# Refining a nanobody against a Spirurina Helitron_like_N protein

The starting design is a 121-residue nanobody (VHH), modelled against a Helitron_like_N domain-containing protein from Spirurina. The target sequence may cover just one domain of that protein.

Target sequence: MPTFYVMNPPDLRDASARARLNELIYRLEHTEYSIGRVSTNFWLWEYQRFLNDFPNITYTTGFYDQKNLYDFFSQFDYQQYRPHVKMSANSSNGEPCIQAFTFQTSFYGLDSWDKRQVCF

Starting nanobody: QVQLQESGGGLVQAGGSLRLSCTYSGQIPSDANVGWFRQAPGKERETVATISLRKGTTQYADAVKGRFTISRDNAKDTVYLEMNSLKPEDTAVYYCASYYNSIFEPLTYNWGQGTQVTVSS

Computed backbone of the complex, before any changes:
């Protein structure tokens, strides 16, 4: 299963940056030979599900909210995603800094896949 | 087109109770949220309580904790707000709204028309 590395991602507090990332994955899913959405594993979509499972009164100001991201990664069902996200331990305002992450999506008929890197 | 309709508002004495209903129609995602919001004259609209339609997880504003209870009946496409120990400061127009926490698009609410709640001293 191909693993894609996103290095130096844009600031994910910016909704347009998140939308561009989502569009990138959409384009990968719609390339020739893509297996499609069923093969895609992406922590940010699971984080969206977590937010909707545990409603947050101030969602738009709380995407990088220290509690929301740390709560997400501490949940039994979601802790498996923590190794796929590199976050800074140092934030002067208490917000995490996401420095890199991975996602997976699959394709038909490929003989071998190495890890992939995606730059924004 | 999602439509939400509030009912159950009215005039009640302080210390009394009231039950609001929010019935929704149209295509709401099964994992959407519904919330009760309120707006008093001259104030900004504020969140009162929210509930996840899929999980039933709830959140409450501090001012209403212990007095208000939000609940859902997915079979009837209805969300309720049980308001107990009402105070004059609870006087407002109460709105229900549905929303989905998308991290890829700005948050958008589907608002009801509102129902007046007046608490007399």
């Amino acid at each position: 299963m191909p693993t894609f590395y996103v290095m130096n991602p844009p600031d994910l507090r910016d909704a347009s940056a998140r939308a561009r990332l989502n569009e990138l994955i959409y384009r990968l899913e719609h390339t020739e030979y893509s297996i499609g959405r069923v093969s895609t594993n992406f922590w940010l979509w699971e984080y969206q599900r977590f937010l909707n499972d545990f409603p947050n009164i101030t969602y738009t100001t709380g995407f990088y909210d220290q509690k929301n991201l740390y709560d997400f990664f501490s949940q039994f069902d979601y802790q498996q995603y923590r190794p796929h996200v590199k976050m800074s331990a140092n934030s002067s305002n208490g917000e995490p800094c996401i420095q890199a992450f991975t996602f997976q999506t699959s394709f038909y008929g490929l003989d071998s896949w190495d890890k992939r890197q995606v730059c924004f | 087109q999602v439509q939400l309709q509030e009912s159950g508002g009215g005039l009640v004495q302080a210390g009394g109770s009231l039950r609001l209903s929010c019935t929704y129609s149209g295509q709401i995602p099964s994992d959407a949220n519904v919330g009760w919001f309120r707006q008093a004259p001259g104030k900004e609209r504020e969140t009162v309580a929210t509930i996840s339609l899929r999980k039933g997880t709830t959140q409450y504003a501090d001012a209403v904790k212990g007095r208000f209870t939000i609940s859902r009946d997915n079979a009837k496409d209805t969300v309720y707000l049980e308001m107990n120990s009402l105070k004059p400061e609870d006087t407002a127009v109460y709105y229900c709204a549905s929303y989905y926490n998308s991290i890829f698009e700005p948050l958008t609410y589907n608002w009801g028309q509102g129902t007046q709640v007046t608490v007399s001293s």

All structures and binding changes here come from a computer model's assessment of each variant's interface, and none is measured. Residues are numbered sequentially along each chain, without an antibody numbering scheme.

The nanobody sits on a helical surface and an adjoining loop. In CDR2, S52 and T57 hydrogen-bond to the backbone of target N52 and D53, respectively, and R54 forms a salt bridge with target D53. CDR1 contributes N33, which hydrogen-bonds to target N52 and rests against target P55. In CDR3, I103 and F104 together cover target R18, N22, L44, W45, Q48 and F63.

Each mutant is built from the best design so far, called the reference, and compared with it.

## Around target N52, D53 and P55

The first mutant carries R54K in CDR2, and its predicted binding is reduced. In the reference, the arginine pairs with target D53 while lying against the similarly charged target R49. The mutant has no reliable pose, so the lysine's contacts are unknown. Both side chains are positive, which suggests that charge is not enough: arginine's flat guanidinium group offers more hydrogen-bond donors and can stack against another arginine.

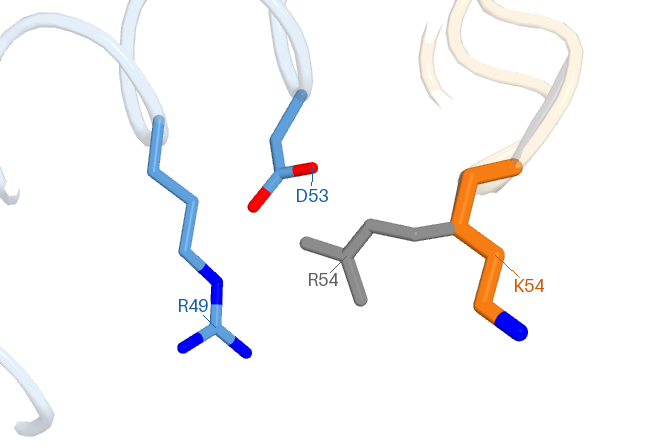
R54K laid onto the reference pose near target R49 and D53, with the old side chain gray, the new one orange and target residues blue. Only one of the repeated predictions is pictured each time, with dashes for its possible hydrogen bonds; the text follows the consensus of the predictions, so the two can differ.

Next, T57G in CDR2 and Y100R in CDR3 together score below the reference. Binder T57 normally hydrogen-bonds to the backbone of target D53 and touches target P55, while binder Y100 lies against target Q48 and N52. The model cannot place this mutant with confidence. Glycine removes a hydroxyl and loosens the loop, and arginine brings positive charge in place of an aromatic ring, so either swap could be responsible.

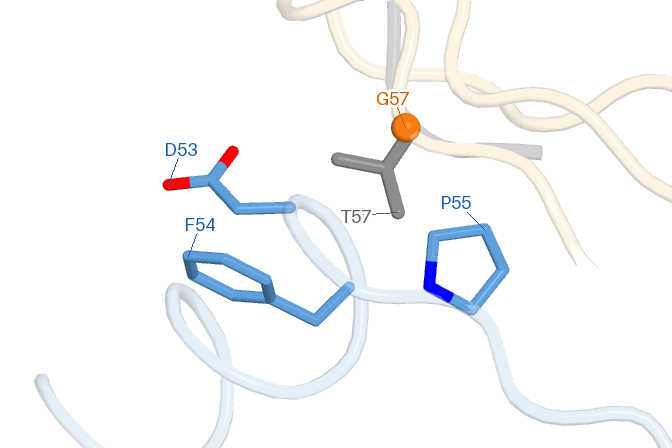
T57G beside target D53, F54 and P55.

With N33Y in CDR1, the nanobody is expected to be a weaker binder. The asparagine fits against target N52 and P55, and no dependable pose emerges with tyrosine. A plausible reading is that the ring is too large for the space between CDR1 and the target.

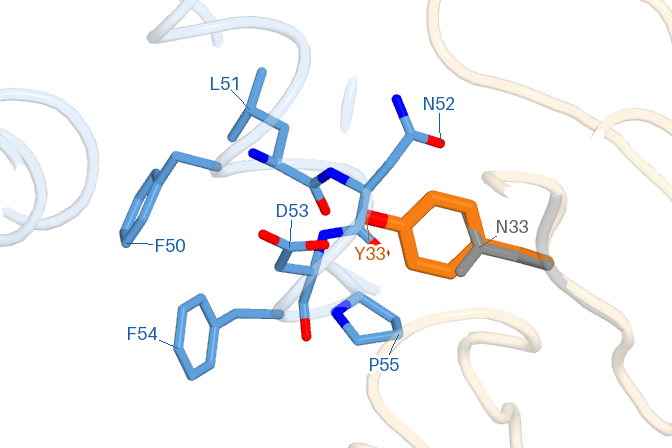
N33Y laid onto the reference pose, with target residues F50 through P55.

The CDR2 swap S52H brings a predicted loss. Serine reaches the backbone of target N52 with its short hydroxyl side chain and sits next to target P55. Histidine can also form hydrogen bonds, but it needs more room and holds its polar atoms farther out. That may spoil the fit, although the mutant's pose is too uncertain to show how.

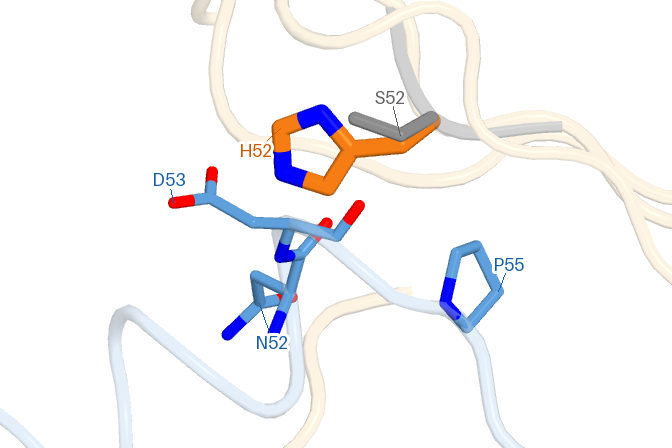
S52H laid onto the reference pose near target N52, D53 and P55.

Combining R54L with Y100F is predicted to diminish binding, and no trustworthy pose results. Leucine cannot make the salt bridge to target D53, and phenylalanine keeps the ring that faces target Q48 and N52 but lacks the hydroxyl. Losing the salt bridge is a reasonable suspect given R54K, but the effects of these two swaps cannot be separated.

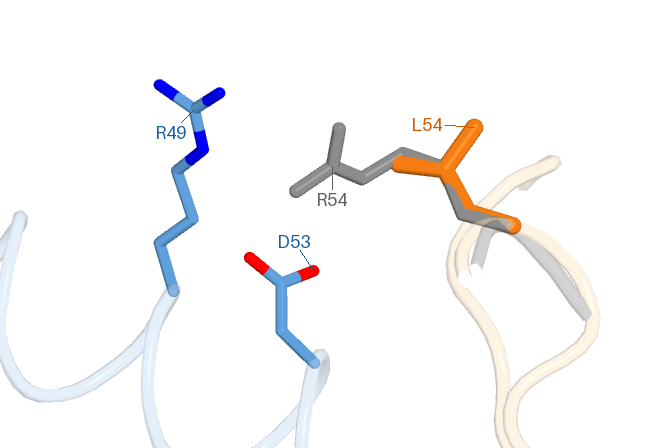
R54L laid onto the reference pose beside target R49 and D53.

Back in CDR1, N33V is expected to make a stronger binder. Valine gives up the asparagine's hydrogen bond to target N52 and instead nestles against both N52 and P55. Other binder residues pick up contacts: N101 adds a hydrogen bond to target N52, S52 touches target D53, and K55 reaches target F54.

Alongside N33Y, this suggests that the position suits a compact nonpolar side chain, a natural partner for a proline ring. A hydrogen bond can be worth giving up, particularly when another residue can supply one to the same partner. This mutant becomes the reference.

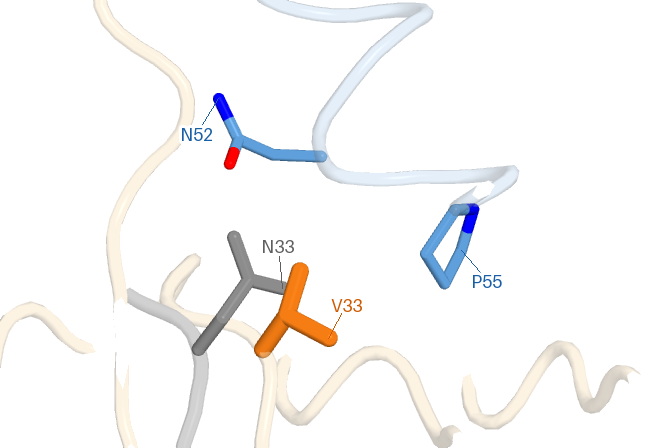
N33V next to target N52 and P55.

Pairing S52K with N101Y in CDR3 gives a large predicted loss. In the reference, both positions bond to target N52: binder S52 to its backbone, and binder N101 through both main chain and side chain. Binder N101 also hydrogen-bonds to the backbone of target L51 and touches target G62. The mutant's pose is unresolved. Each swap puts a much larger side chain into a close polar network, so crowding is plausible at either position.

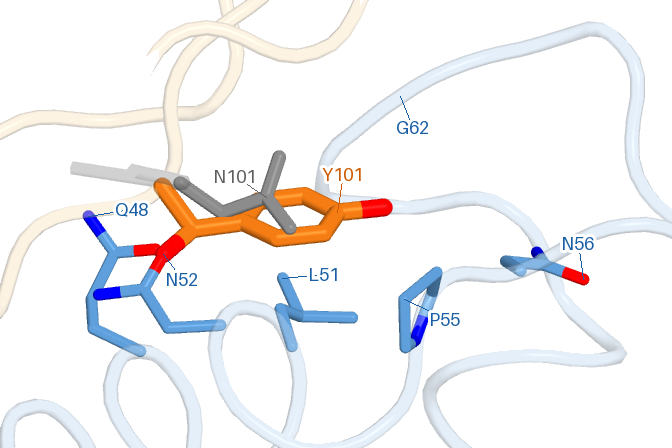
N101Y among target Q48, L51, N52, P55, N56 and G62.

## The target loop from F54 to I57 and its surroundings

A mutant with P29Y in CDR1 and T50L in CDR2 scores far above the reference. Position 29 makes no consistent target contact as either proline or tyrosine. At position 50, threonine touches only target P55, whereas leucine spans P55 and I57.

CDR3 adjusts as well. Binder N101 gains contact with target F63, S102 adds a main-chain hydrogen bond to target R18, and I103 takes over from F104 in lying against that arginine. Binder Y100 lets go of target Q48.

The longer nonpolar side chain at position 50 is the most direct explanation, since proline and isoleucine offer a hydrophobic surface. However, P29Y could act by reshaping CDR1, and neither swap is tested alone. Both are carried forward in the new reference.

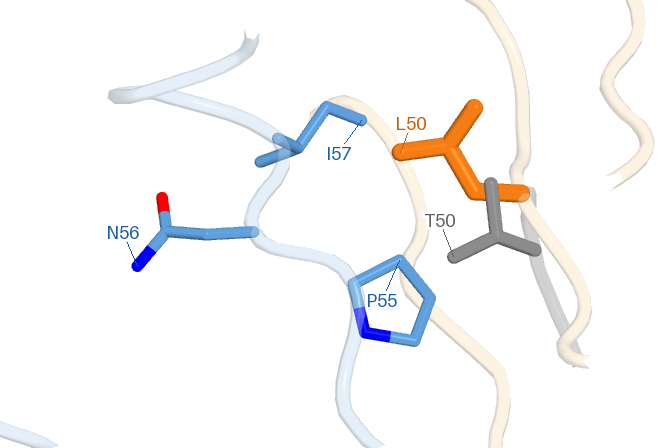
T50L beside target P55, N56 and I57.

Predicted binding is sharply reduced by D31H in CDR1 together with T57I. Binder D31 only grazes target N52, while binder T57 hydrogen-bonds to the backbone of target D53 and now rests on target F54. The mutant gives no convincing pose. Isoleucine keeps threonine's branched shape but lacks its hydroxyl, as glycine did earlier. That hints at a role for the hydrogen bond, though each of those swaps comes with a second change, here the removal of a negative charge from CDR1.

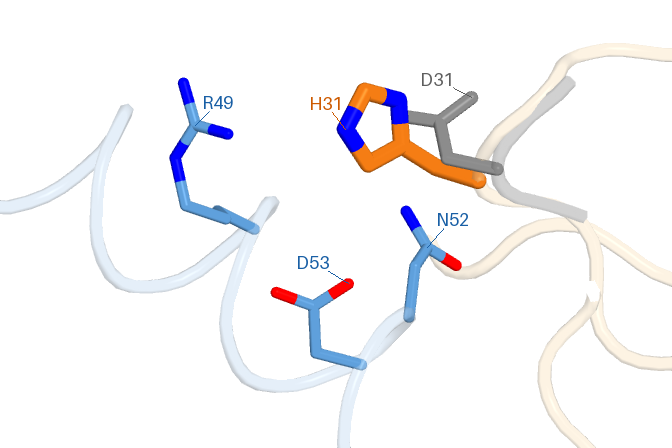
D31H laid onto the reference pose near target R49, N52 and D53.

## The helical face and the CDR2 edge

Two CDR3 swaps, I103T and P106T, are expected to make a much weaker binder. In the reference, I103 lies among target R18, N22, L44, W45 and Q48, with its main chain hydrogen-bonded to R18 and Q48. Binder P106 rests on target A15.

The mutant docks differently, with T103 hydrogen-bonding to target D71 and T106 making no lasting contact. A smaller, polar side chain may fail to hold the pocket around target L44 and W45, and losing the proline may also relax the loop.

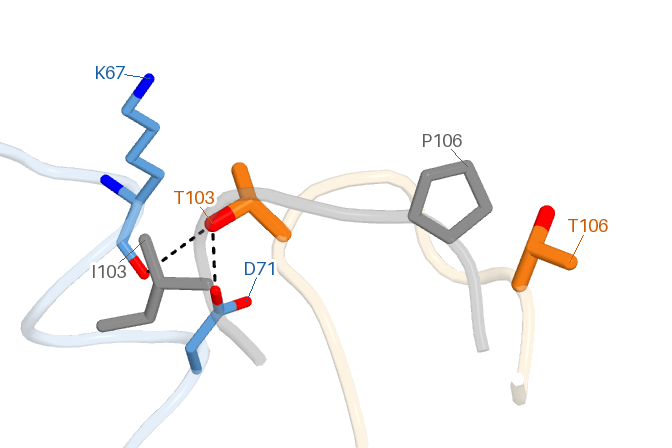
I103T and P106T with the reference nanobody laid onto the mutant's pose, showing target K67 and D71.

On its own, S52L scores far below the reference. Leucine cannot reproduce the serine's hydrogen bond to the backbone of target N52, and the model finds no secure placement for the mutant. Histidine, lysine (with a second swap) and leucine differ widely in chemistry, yet all accompany predicted losses here. All are larger than serine, which points to a tight space suited to a small hydrogen-bond donor.

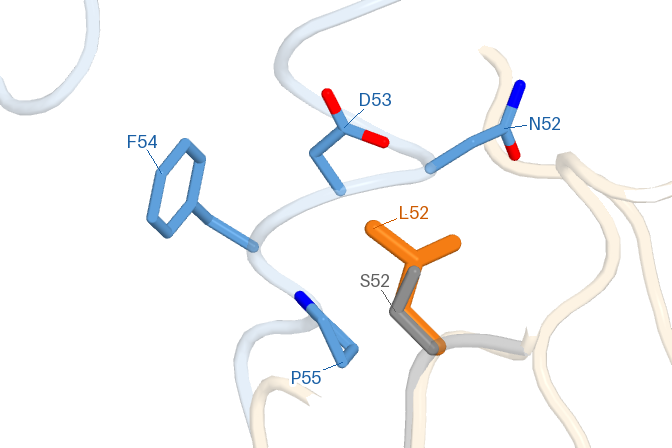
S52L laid onto the reference pose beside target N52, D53, F54 and P55.

## CDR3 at target A19, N22, T60 and T61

With the CDR3 swaps F104Y and L107I, predicted binding is essentially unchanged. Tyrosine lies against target A19 and N22 just as phenylalanine does, and isoleucine preserves leucine's contact with target T61. The extra hydroxyl finds no hydrogen-bond partner on the target, and the isoleucine merely rearranges the same nonpolar bulk. The pair appears tolerated, but the reference stays as it is.

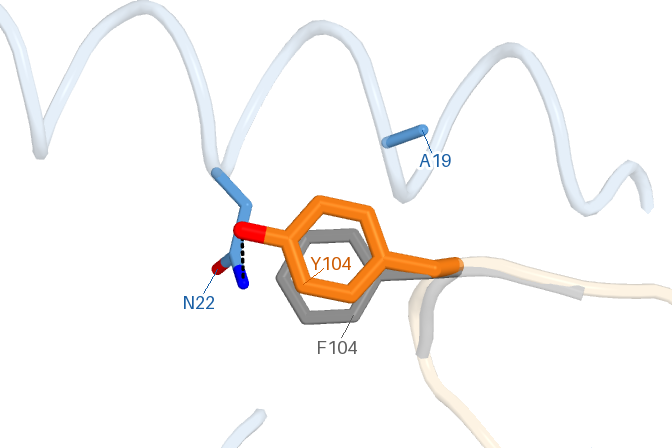
F104Y against target A19 and N22.

L107V combined with Y109H, also in CDR3, yields a predicted loss. The shorter valine only brushes target T61. Histidine likewise just skims target T60, whose backbone hydrogen-bonds to the tyrosine in the reference. Both replacements seem to lack the reach needed for this stretch of the target loop.

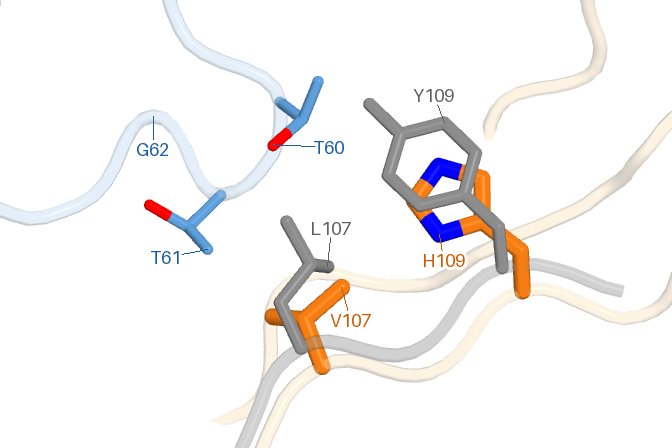
L107V and Y109H near target T60, T61 and G62.

L107V alone is predicted to diminish binding greatly. Valine has no persistent contact with the target, and binder F104 also loses touch with target A19. New contacts from binder Q59 to target N56 and I57, and a hydrogen bond from binder Y100 to target Q48, do not compensate.

Since the L107I mutant keeps the contact with target T61, side-chain size probably matters more here than the branching pattern. The contacts do not explain why valine fares worse alone than with Y109H.

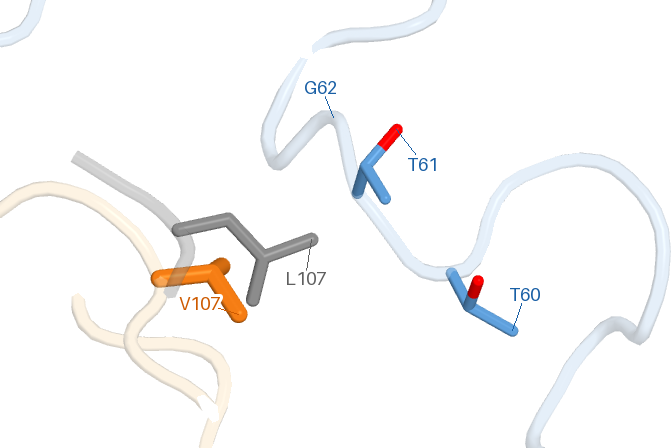
L107V near target T60, T61 and G62.

## The pocket at target L44 and W45, and the contacts around it

The single swap I103V produces a large predicted loss. Valine keeps the main-chain hydrogen bonds to target R18 and Q48 and still touches L44 and Q48, with a new contact to F63. However, it no longer lies against target R18, N22 or W45. Farther away, binder F104 leaves target A19 and binder Y109 loses its hydrogen bond to target T60, while binder Q59 and Y100 gain contacts.

Valine is just one carbon smaller than isoleucine. The result suggests that filling this pocket helps seat the rest of CDR3, and that the main-chain bonds cannot do so alone.

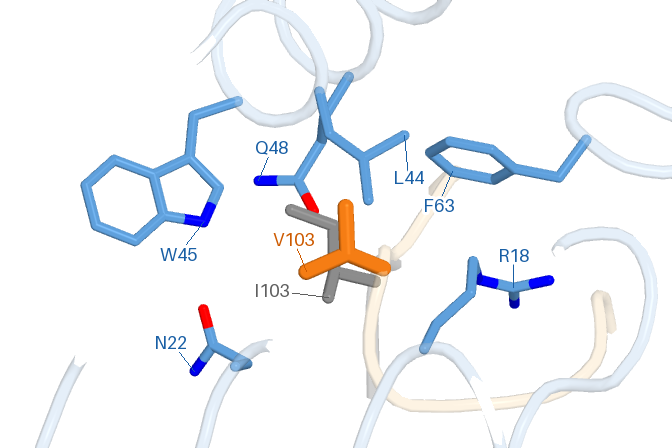
I103V among target R18, N22, L44, W45, Q48 and F63.

A mutant with S102G and I103F in CDR3 also scores well below the reference, by a wide margin. Glycine preserves the main-chain hydrogen bond to target R18. Phenylalanine contacts target R18, N22, L44, W45 and F63, but position 103 loses both its packing and its main-chain bond with target Q48. Binder N101 comes away from target F63, and binder Y100 bonds to target Q48.

The ring may be the wrong shape to fill the pocket while keeping the backbone in place. Added flexibility from glycine could contribute too.

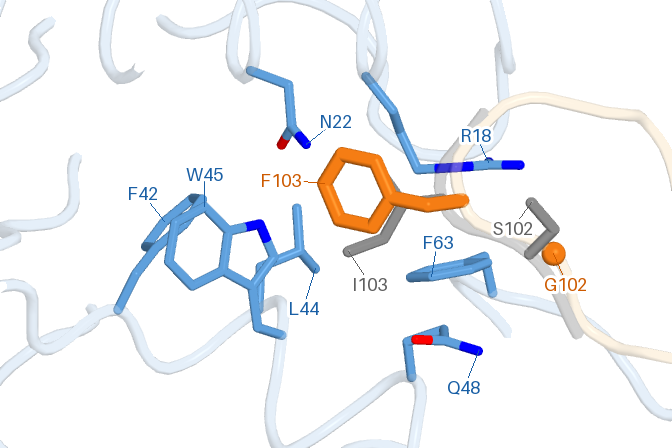
I103F and S102G with target R18, N22, F42, L44, W45, Q48 and F63.

Predicted binding is strongly reduced when the reversion V33N is joined by E105A in CDR3. The restored asparagine touches target N52 but misses P55, and it does not recover its original hydrogen bond. Alanine only grazes target A15 and R18, without the main-chain bond that E105 makes to R18. Binder K55 loses target F54, although binder Q59 and Y100 again gain contacts.

This agrees with the earlier preference for valine at position 33. Removing a negative charge near target R18 may also cost something, so the loss cannot be assigned to one swap.

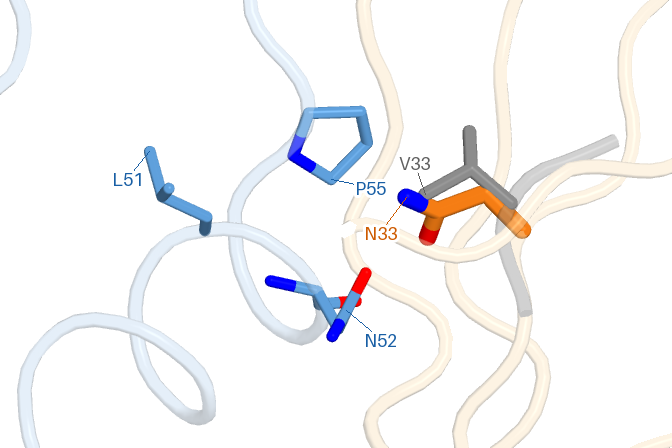
V33N beside target L51, N52 and P55.

## What the target wants from a binder

The best design overall carries P29Y, N33V and T50L. It has a confidently modelled interface and is expected to be a much stronger binder than the starting nanobody.

Final nanobody: QVQLQESGGGLVQAGGSLRLSCTYSGQIYSDAVVGWFRQAPGKERETVALISLRKGTTQYADAVKGRFTISRDNAKDTVYLEMNSLKPEDTAVYYCASYYNSIFEPLTYNWGQGTQVTVSS

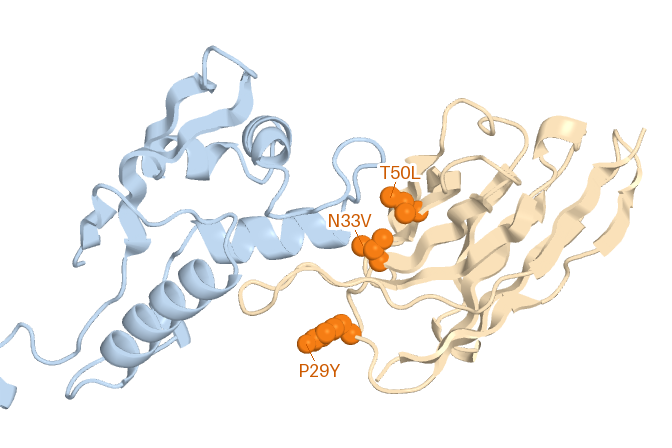
The final complex, with the target pale blue, the nanobody pale orange and the side chains that differ from the start as orange spheres.

The predictions favor nonpolar side chains of closely matched size. Binder position 33 suits a compact valine against target N52 and P55. Position 103 suits isoleucine in the pocket at target L44 and W45, with its main chain bonded to target R18 and Q48. Position 107 needs the reach of leucine or isoleucine to meet target T61, and position 104 accepts phenylalanine or tyrosine. Leucine at position 50 covers target P55 and I57, though its predicted benefit is shared with P29Y.

Around target N52 and D53, the predictions favor precise polar contacts, above all a small serine at binder position 52 and arginine at 54. Binder T57, N101 and Y109 also make hydrogen bonds that look worth keeping, although they are only changed in combination with other swaps.

The changes to avoid, according to the predictions, are bulky side chains at binder positions 33 and 52, lysine at 54, and shortening 103 or 107 to valine. On this target, even a conservative swap can carry a large predicted cost when it leaves a side chain just short of its partner.